The target is peptide deformylase, a bacterial enzyme, shown here by a sequence that may be one domain of it.

Target sequence: MRVIKYGNPILRMKAKRVEKVDHRIRQLVNEMIEIMRDEEGIGLAAPQVAESISLLVVDHSLIEEDGEPSAYLNPEILAAEGESVFEEGCLSIPDVREDVKRPEVISVRYEDIDGNIHEKKVDGLLARVLQHEIDHLNGILFVDRISPVKKKMIQKKLKQIAAEEREAMAQVA

Starting binder sequence: MAERFDPKNGRIFAGLDLLQLPDNTLVATDLETGATLERRFPDSPSPEEKARFRRRAFRRYLKRREELGLPLKVVIQ

Computed backbone of the complex, before any changes:
């Protein structure tokens, strides 16, 4: 299982809702957590591993001392307020980092791996990670949220990544 | 000799320098503030011990920067 890179059309699709948490979904969650940990990421969305479904994982051990990696299914932002700036990067866009402005606080609804429905108000790093990963589920990348001037400055790098992804896609066929 | 143990792949530790010293002390340094976290091990730390130290250093980095009002530099996947 590889990380899908910028330029792959699957990153631009709207992910489909997960209707049932079966063995396949549970196995996918475990594989995504392993990839996230191996790449030392704090979050990972299913489209980044070629699965266009509404599923993401977050490594809570990077946020809270006793935290554990957790899955979020069918997540939805119900409300957003405030403003914050984080320098973001993404495994799907290697070697690119930019400041991104997003709401500081969100209210989010999601399902866990056991089928329980949660509705929570979150802030800080968790809110930032969830907004970044939920964007992936809507076909949005963090480079879509930076100024046109900054995007132009990284355009050569983006074209290089996309070319390498096209080659990787051709080898799988 | 001190050796860097930052992984090759994507980094969540932007702004941290991670070193293993010859005496098996792991050191994380916030390159903007100079703040450090250290832990000495009796033997060369395992990959898992290094990973736990990196996670602890990252949580301290977040807390410190929040206290100082500094922006965070993270790779979010």
């Amino acid at each position: 299982m590889r990380v899908i890179k910028y330029g792959n059309p699957i990153l631009r699709m709207k992910a489909k809702r997960v209707e049932k948490v079966d063995h396949r979904i549970r196995q996918l969650v475990n594989e995504m957590i392993e990839i996230m940990r191996d790449e030392e990421g704090i979050g990972l969305a299913a489209p980044q591993v070629a699965e266009s479904i509404s599923l993401l994982v977050v490594d809570h051990s990077l946020i809270e001392e006793d935290g554990e990696p957790s899955a979020y299914l069918n997540p939805e932002i119900l409300a957003a307020e405030g403003e914050s700036v984080f320098e973001e990067g993404c495994l799907s866009i290697p070697d690119v980092r930019e400041d991104v402005k997003r709401p500081e606080v969100i209210s989010v609804r999601y399902e866990d791996i056991d089928g329980n429905i949660h509705e929570k108000k979150v802030d800080g790093l968790l809110a930032r990670v969830l907004q970044h990963e939920i964007d992936h589920l809507n076909g949005i990348l963090f480079v879509d949220r930076i100024s046109p001037v900054k995007k132009k400055m990284i355009q050569k790098k983006l074209k290089q990544i996309a070319a390498e992804e096209r080659e990787a896609m051709a080898q799988v066929a | 000799m001190a050796e860097r143990f930052d992984p090759k792949n994507g980094r969540i530790f932007a702004g941290l320098d991670l070193l293993q010293l010859p005496d098996n002390t792991l050191v994380a340094t916030d390159l903007e503030t100079g703040a450090t976290l250290e832990r000495r091990f009796p033997d060369s730390p395992s990959p898992e011990e290094k990973a736990r130290f990196r996670r602890r250093a990252f949580r301290r980095y977040l807390k410190r920067r929040e206290e100082l009002g500094l922006p965070l530099k993270v790779v979010i996947q």

Every structure and every effect described here is computed, not measured: likely, but unverified.

## Variant 1: F58R, K73D, V74D

What happens when Phe58, on the binder's first helix, becomes arginine while Lys73 and Val74, in its C-terminal loop, both become aspartate? The trio is expected to hurt binding, so the starting design remains the current lead.

In the lead, the binder's Phe58 rests against the target's Leu62 and Leu125, two nonpolar helix residues. Lys73 lies along the target's Glu87, and the backbone of Val74 hydrogen-bonds with the backbones of Glu87 and Gly89. With the changes, the model no longer settles on a reliable arrangement, so no replacement contacts can be read. One likely factor is charge, since Asp73 would offer a negative side chain to Glu87 where a positive one had been. The variant can't say how much each change contributes.

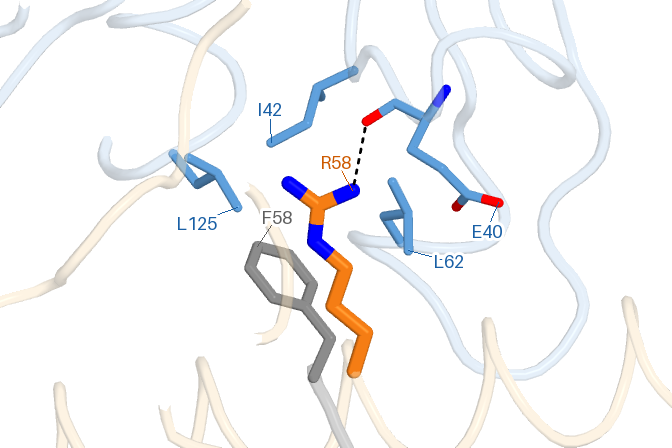
Close-up of F58R, with the old side chain in gray, the new one in orange, and the target's Glu40, Ile42, Leu62 and Leu125 in blue. Here and below, any dashes link polar atoms that lie close in one sampled model; the text follows the consensus of the predictions, so the two can differ.

## Variant 2: A14F

Does a large aromatic side chain help at position 14, a loop residue near the edge of the interface? A14F is expected to make little difference, and the current lead stays in place.

Ala14 has only a marginal contact with the target's Arg97. Phe14 is far bigger, yet it finds no lasting contact with the target. The binder's Val74 does pick up a contact with the target's Ile42, but without any predicted benefit overall. Size alone is probably not enough where the side chain has no surface to settle on.

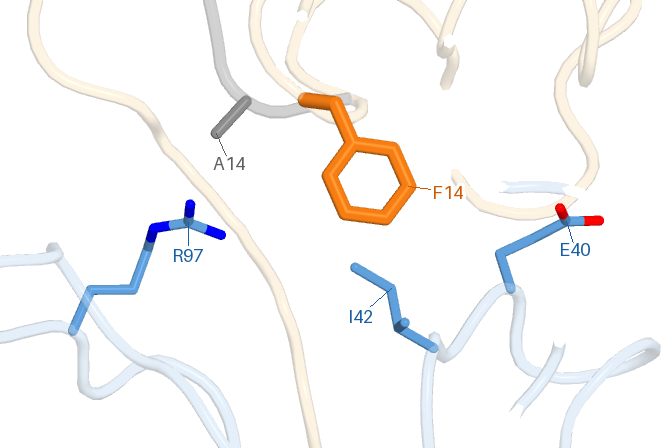
Close-up of A14F near the target's Glu40, Ile42 and Arg97.

## Variant 3: Q77K

Can the binder's last residue, Gln77, be swapped for lysine? The prediction is close to neutral, and the lead is not replaced.

That is surprising given the contacts. Gln77 touches Gly41, Gly43, Leu44 and Leu91 of the target, its side chain hydrogen-bonds to the backbone of Leu91, and its own backbone bonds with Gly43 and Glu133. Lys77 keeps only the contact with Leu91. The contacts alone don't explain why so much can be lost at so little predicted cost; perhaps this chain end contributes less than its contact list suggests.

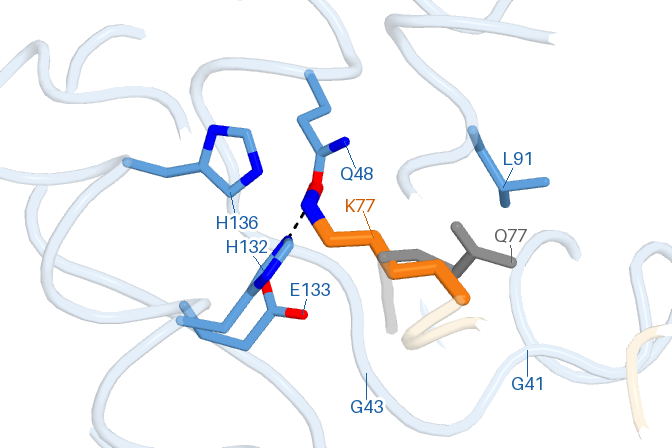
Close-up of Q77K with the target's Gly41, Gly43, Gln48, Leu91, His132, Glu133 and His136.

## Variant 4: G10V, A14I, Q77K

What if Q77K returns alongside two bulkier loop residues, G10V and A14I? This combination is expected to hurt, and the lead is kept.

Gly10 makes no lasting contact with the target, and Ala14 only grazes Arg97. In the variant, none of the three new side chains has a placement that can be trusted. Because Q77K alone looks neutral, the added bulk at positions 10 and 14 is the likelier source of trouble, though the two can't be separated.

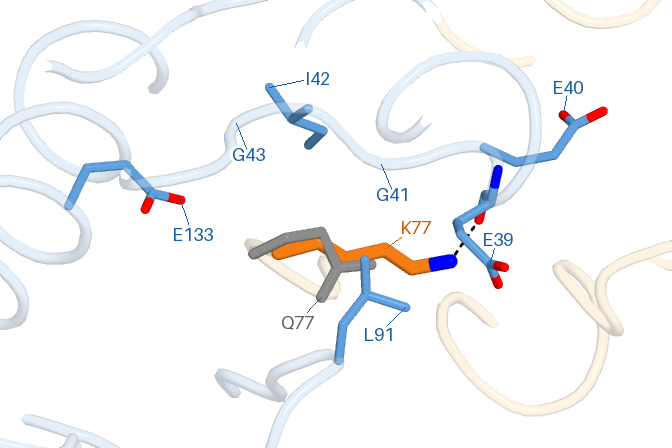
Close-up of Q77K in the triple variant, with the target's Glu39, Glu40, Gly41, Ile42, Gly43, Leu91 and Glu133.

## Variant 5: I12F

Is phenylalanine a better fit than isoleucine at loop position 12? The two are expected to perform about equally, so I12F is not carried forward.

Ile12 touches only the target's Glu40. Phe12 reaches further, touching Glu40, Gly41, Ile42 and Leu62. The larger ring plausibly accounts for the wider reach, but the contacts don't show why this brings no predicted gain. A longer contact list is not the same as a better design.

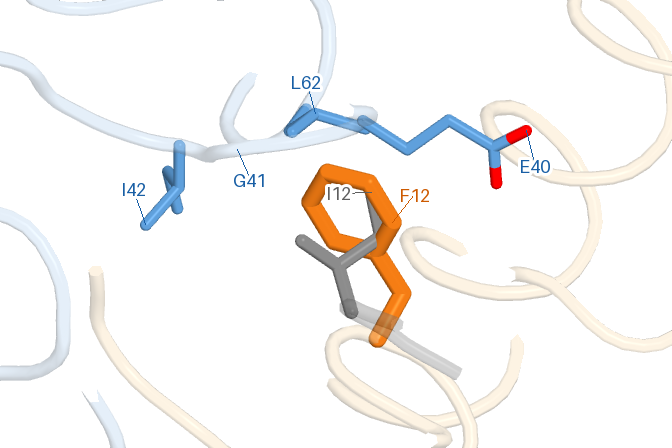
Close-up of I12F with the target's Glu40, Gly41, Ile42 and Leu62.

## Variant 6: V75P

What does proline do at position 75, in the C-terminal loop that runs along the target? V75P is expected to help greatly, and it becomes the current lead.

Val75 sits against the target's Gly89 and Cys90. Pro75 instead meets Ile42 and Leu62, where its nonpolar ring is probably well matched. Its neighbors shift too: Lys73 forms a salt bridge with the target's Glu87, while Val74 contacts Leu125 and hydrogen-bonds to Arg97 through its backbone. There are losses as well, as Ile12 leaves Glu40 and Ile76 leaves Arg128 and Val129, but the predicted balance is strongly favorable.

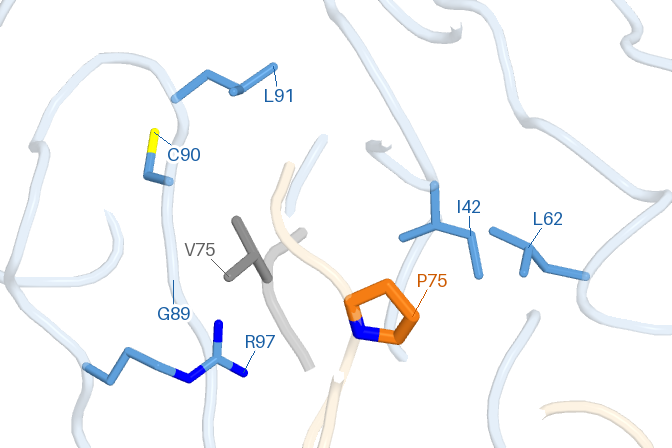
Close-up of V75P with the target's Ile42, Leu62, Gly89, Cys90, Leu91 and Arg97.

## Variant 7: F58K

With proline 75 in place, could a lysine at position 58 exploit the acidic Glu40 nearby? F58K is expected to hurt badly, and the lead stands.

Lys58 does form a salt bridge with the target's Glu40 and still touches Leu62, but it gives up Phe58's contact with Leu125. Elsewhere, the binder's Phe13 loses Leu62, Arg54 loses its contact with Glu40, and Lys73 no longer lies against Glu87. A charged side chain is probably a poor substitute for an aromatic one between two leucines, even with an acid in reach.

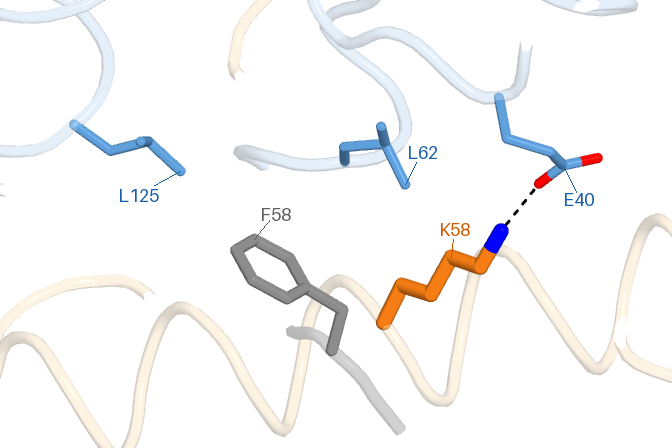
Close-up of F58K with the target's Glu40, Leu62 and Leu125.

## Variant 8: F13I

Phe13, in the loop before the helix, touches the target's Leu62. Would isoleucine, also nonpolar, serve there? F13I is expected to be much worse, so phenylalanine stays.

The model gives no dependable placement for Ile13, so its contacts can't be compared directly. Since isoleucine keeps the nonpolar character, the likely loss is the size and flat shape of the aromatic ring.

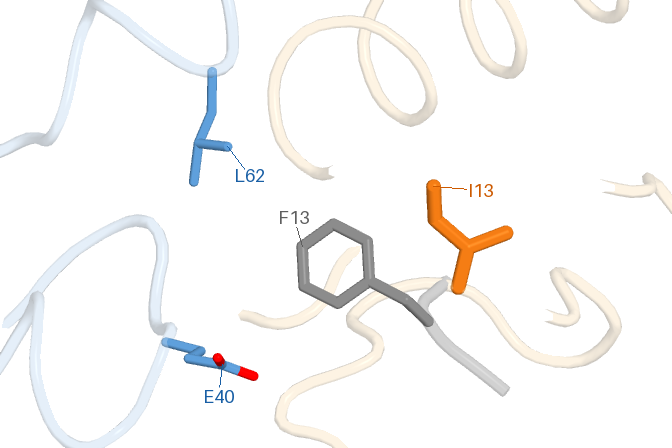
Close-up of F13I with the target's Glu40 and Leu62.

## Variant 9: K73L

Does Lys73 need its charge, or would a nonpolar leucine do? K73L is expected to weaken the design severely, and it is not adopted.

In the lead, Lys73 lies against the target's Glu87 and forms a salt bridge with it. Leucine cannot make that bridge, and the binding arrangement becomes uncertain in the model. Losing a positive charge opposite an acid is the probable reason.

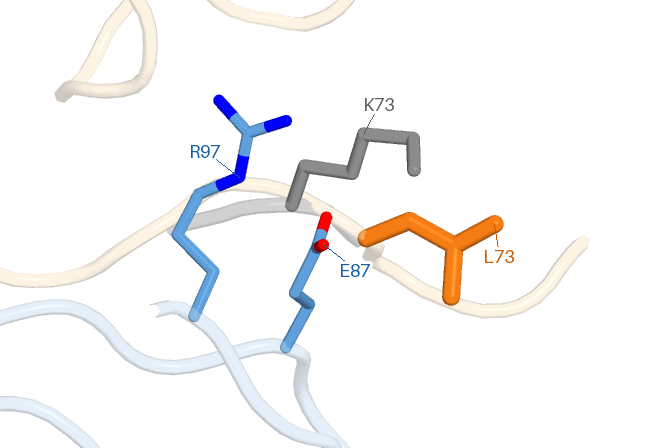
Close-up of K73L with the target's Glu87 and Arg97.

## Variant 10: D6S

Asp6, near the start of the binder, makes no lasting contact with the target. What does a small, uncharged serine do instead? D6S is expected to help, and it joins V75P in the new current lead.

Ser6 gains a hydrogen bond to the target's Glu40. Aspartate carries the same negative charge as Glu40, so swapping it for a neutral polar residue probably makes this approach easier.

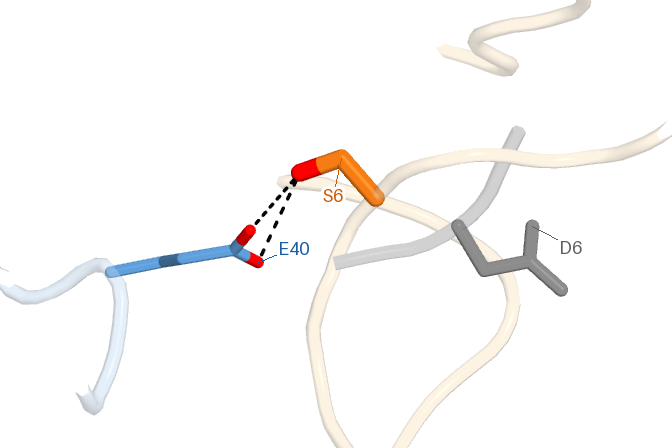
Close-up of D6S with the target's Glu40.

## Variant 11: F13R

Position 13 comes up again, this time with arginine. Can a long, positive side chain work beside Glu40? F13R is expected to hurt badly, and the lead is unchanged.

Phe13 now touches both Glu40 and Leu62 of the target. With Arg13, the model offers no trustworthy arrangement. Isoleucine and arginine share little except the lack of an aromatic ring, so the ring itself is the likely requirement.

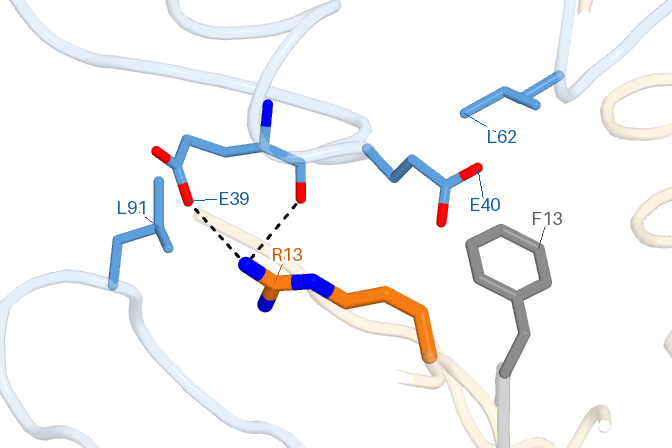
Close-up of F13R with the target's Glu39, Glu40, Leu62 and Leu91.

## Variant 12: P7K, N24G, F41E

What if Pro7, which only brushes the target's Glu40, becomes lysine, while Asn24 and Phe41, both on strands away from the target, become glycine and glutamate? Together these are expected to be far worse, and none is kept.

Lys7 looks good locally: it touches Glu39 and Glu40, and its backbone hydrogen-bonds to Glu40. Against that, the binder's Arg55 loses its contact with Ser61, and Pro75 loses Leu62. Positions 24 and 41 touch nothing on the target before or after, so the contacts don't explain the size of the drop. Changes to the binder's own fold are possible, but unproven.

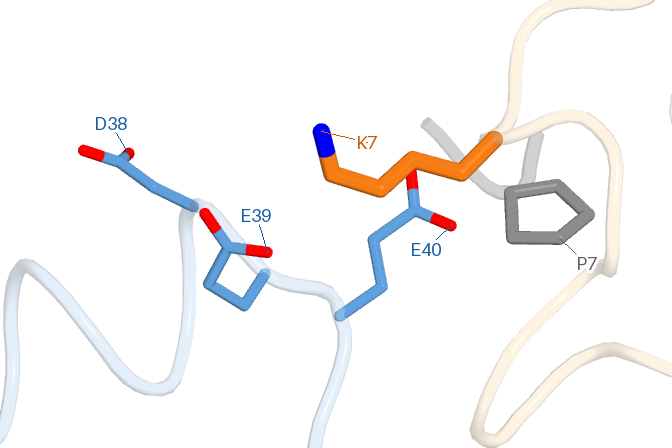
Close-up of P7K with the target's Asp38, Glu39 and Glu40.

## Variant 13: R55E

The binder's Arg55, on the helix, sits close to the target's Arg37, a pairing of like charges. Does glutamate resolve it? R55E is expected to hurt badly, and arginine remains.

Arg55 also hydrogen-bonds to the target's Ser61 and lies against Ser61 and Leu62. For Glu55, no reliable contacts can be read. The shorter side chain probably cannot replace what arginine does there, and any relief near Arg37 is evidently not enough in the prediction.

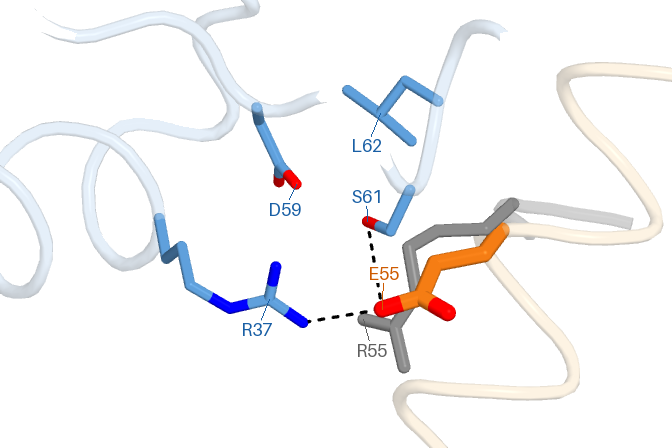
Close-up of R55E with the target's Arg37, Asp59, Ser61 and Leu62.

## Variant 14: L62R, K73F, V74G

What follows from changing the binder's Leu62 to arginine, Lys73 to phenylalanine and Val74 to glycine at once? The combination is expected to be much worse, leaving the lead as it was.

The binder's Leu62 touches the target's Leu125, Lys73 pairs with Glu87, and Val74 sits against Phe86 and Leu125 with backbone bonds to Glu87 and Arg97. No dependable pose survives the changes. Lost charge pairing at 73 is a likely contributor, as K73L alone also looks harmful, but the shares of the other two are unknown.

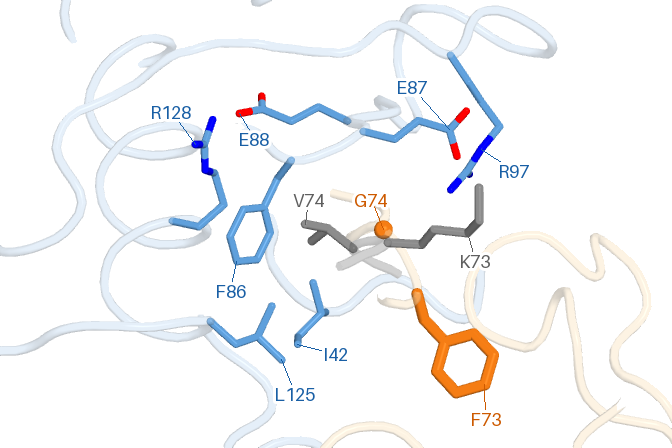
Close-up of V74G and K73F with the target's Ile42, Phe86, Glu87, Glu88, Arg97, Leu125 and Arg128.

## Variant 15: R59I

Arg59, on the helix, lies over the target's Leu62, Ile63, Glu64 and Glu65. Can isoleucine cover the same ground? R59I is expected to hurt, and it is not carried forward.

Ile59 keeps all four of those contacts. What disappears is the hydrogen bond from arginine's side chain to the backbone of Ser61, which isoleucine, being nonpolar, cannot make. That loss is the likely reason.

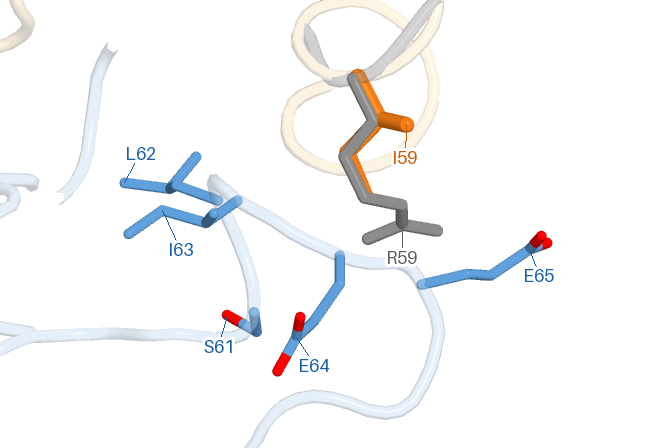
Close-up of R59I with the target's Ser61, Leu62, Ile63, Glu64 and Glu65.

## Variant 16: P7K, K8F, R65H

How does P7K fare in new company, with K8F beside it and R65H on the helix? The trio is expected to help, and all three changes enter the current lead.

Lys7 forms a salt bridge with the target's Glu39, taking over a role Lys8 had held, and its side chain hydrogen-bonds to the backbone of Asp38. Phe8 lies against Arg97 and keeps its backbone bond to Glu40. Pro75 gains a backbone pairing with Ile42, although Leu72 loses its own with Glu87. Residue 65 touches nothing on the target in either form. A positive charge facing Glu39 probably helps, but credit can't be divided among the three.

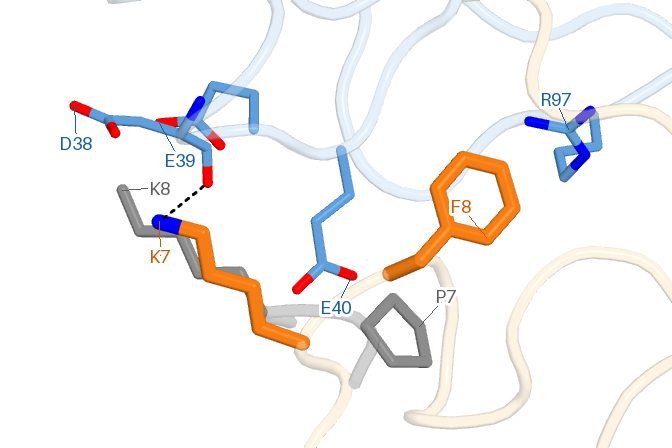
Close-up of K8F and P7K, the old binder laid onto the new pose, with the target's Asp38, Glu39, Glu40 and Arg97.

## Variant 17: R59V

Would valine, smaller than isoleucine, be tolerated at position 59? R59V is expected to hurt greatly, so Arg59 stays.

Val59 still touches the target's Leu62, Glu64 and Glu65, but loses Ile63 and the hydrogen bond to the backbone of Ser61. Further off, Phe8 and Val74 lose their contacts with Arg97, and Pro75 loses its pairing with Ile42. As with isoleucine, the missing polar group is the likely root.

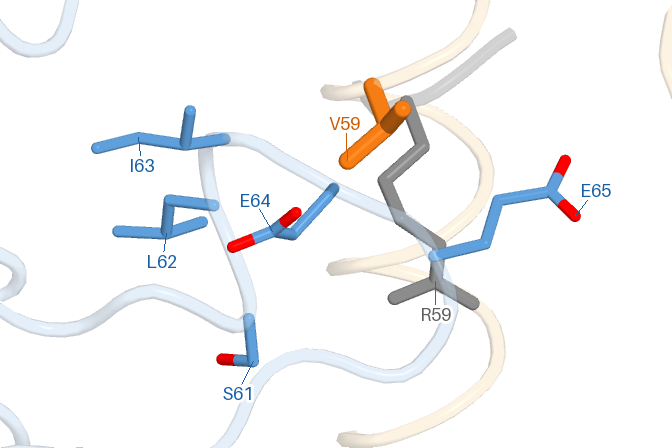
Close-up of R59V with the target's Ser61, Leu62, Ile63, Glu64 and Glu65.

## The overall best

The best design is the lead from variant 16, which carries D6S, P7K, K8F, R65H and V75P. It is predicted to be far better than the start.

Final binder sequence: MAERFSKFNGRIFAGLDLLQLPDNTLVATDLETGATLERRFPDSPSPEEKARFRRRAFRRYLKRHEELGLPLKVPIQ

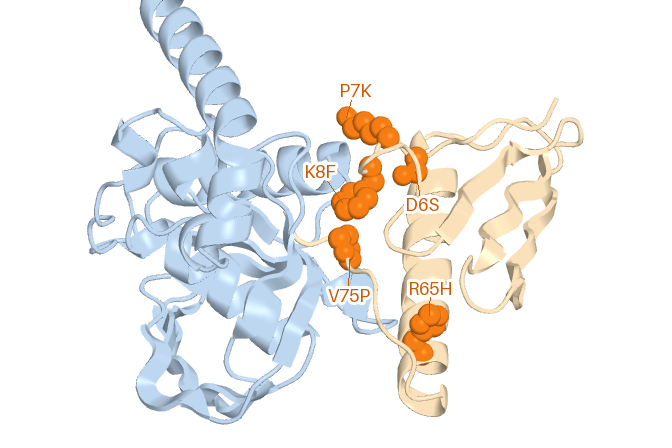
The whole final complex, with the target in pale blue, the binder in pale orange, and side chains that differ from the start as orange spheres.

## What this target wants from a binder

The predictions favor a nonpolar, aromatic center. Phe13 and Phe58 serve the target's Leu62, with Phe58 also reaching Leu125. Isoleucine and arginine both fail at 13, and lysine fails at 58 despite gaining a salt bridge. The binder's Leu62 and Val74 also meet nonpolar surface, but they are only changed in groups, so their individual needs remain open.

Around that center, polar side chains need specific partners. Arg59 is favored for its hydrogen bond to the backbone of Ser61, which neither isoleucine nor valine can replace. Arg55 is favored over glutamate, even near the target's Arg37. Lys73 suits Glu87, and leucine there is predicted to be costly.

The acidic patch at Glu39 and Glu40 favors neutral or positive neighbors. Serine at 6 is supported by a variant of its own. Lysine at 7 and phenylalanine at 8 are supported only together with R65H, and P7K also appears in a group that does badly. Proline at 75 has the clearest support of all, as a single change with a large predicted gain.

Positions 12, 14 and 77 each tolerate the one single change tried there, without gain. The things to avoid are charge in place of the central aromatics, nonpolar swaps that discard a salt bridge or hydrogen bond, and bulk added merely to lengthen the contact list.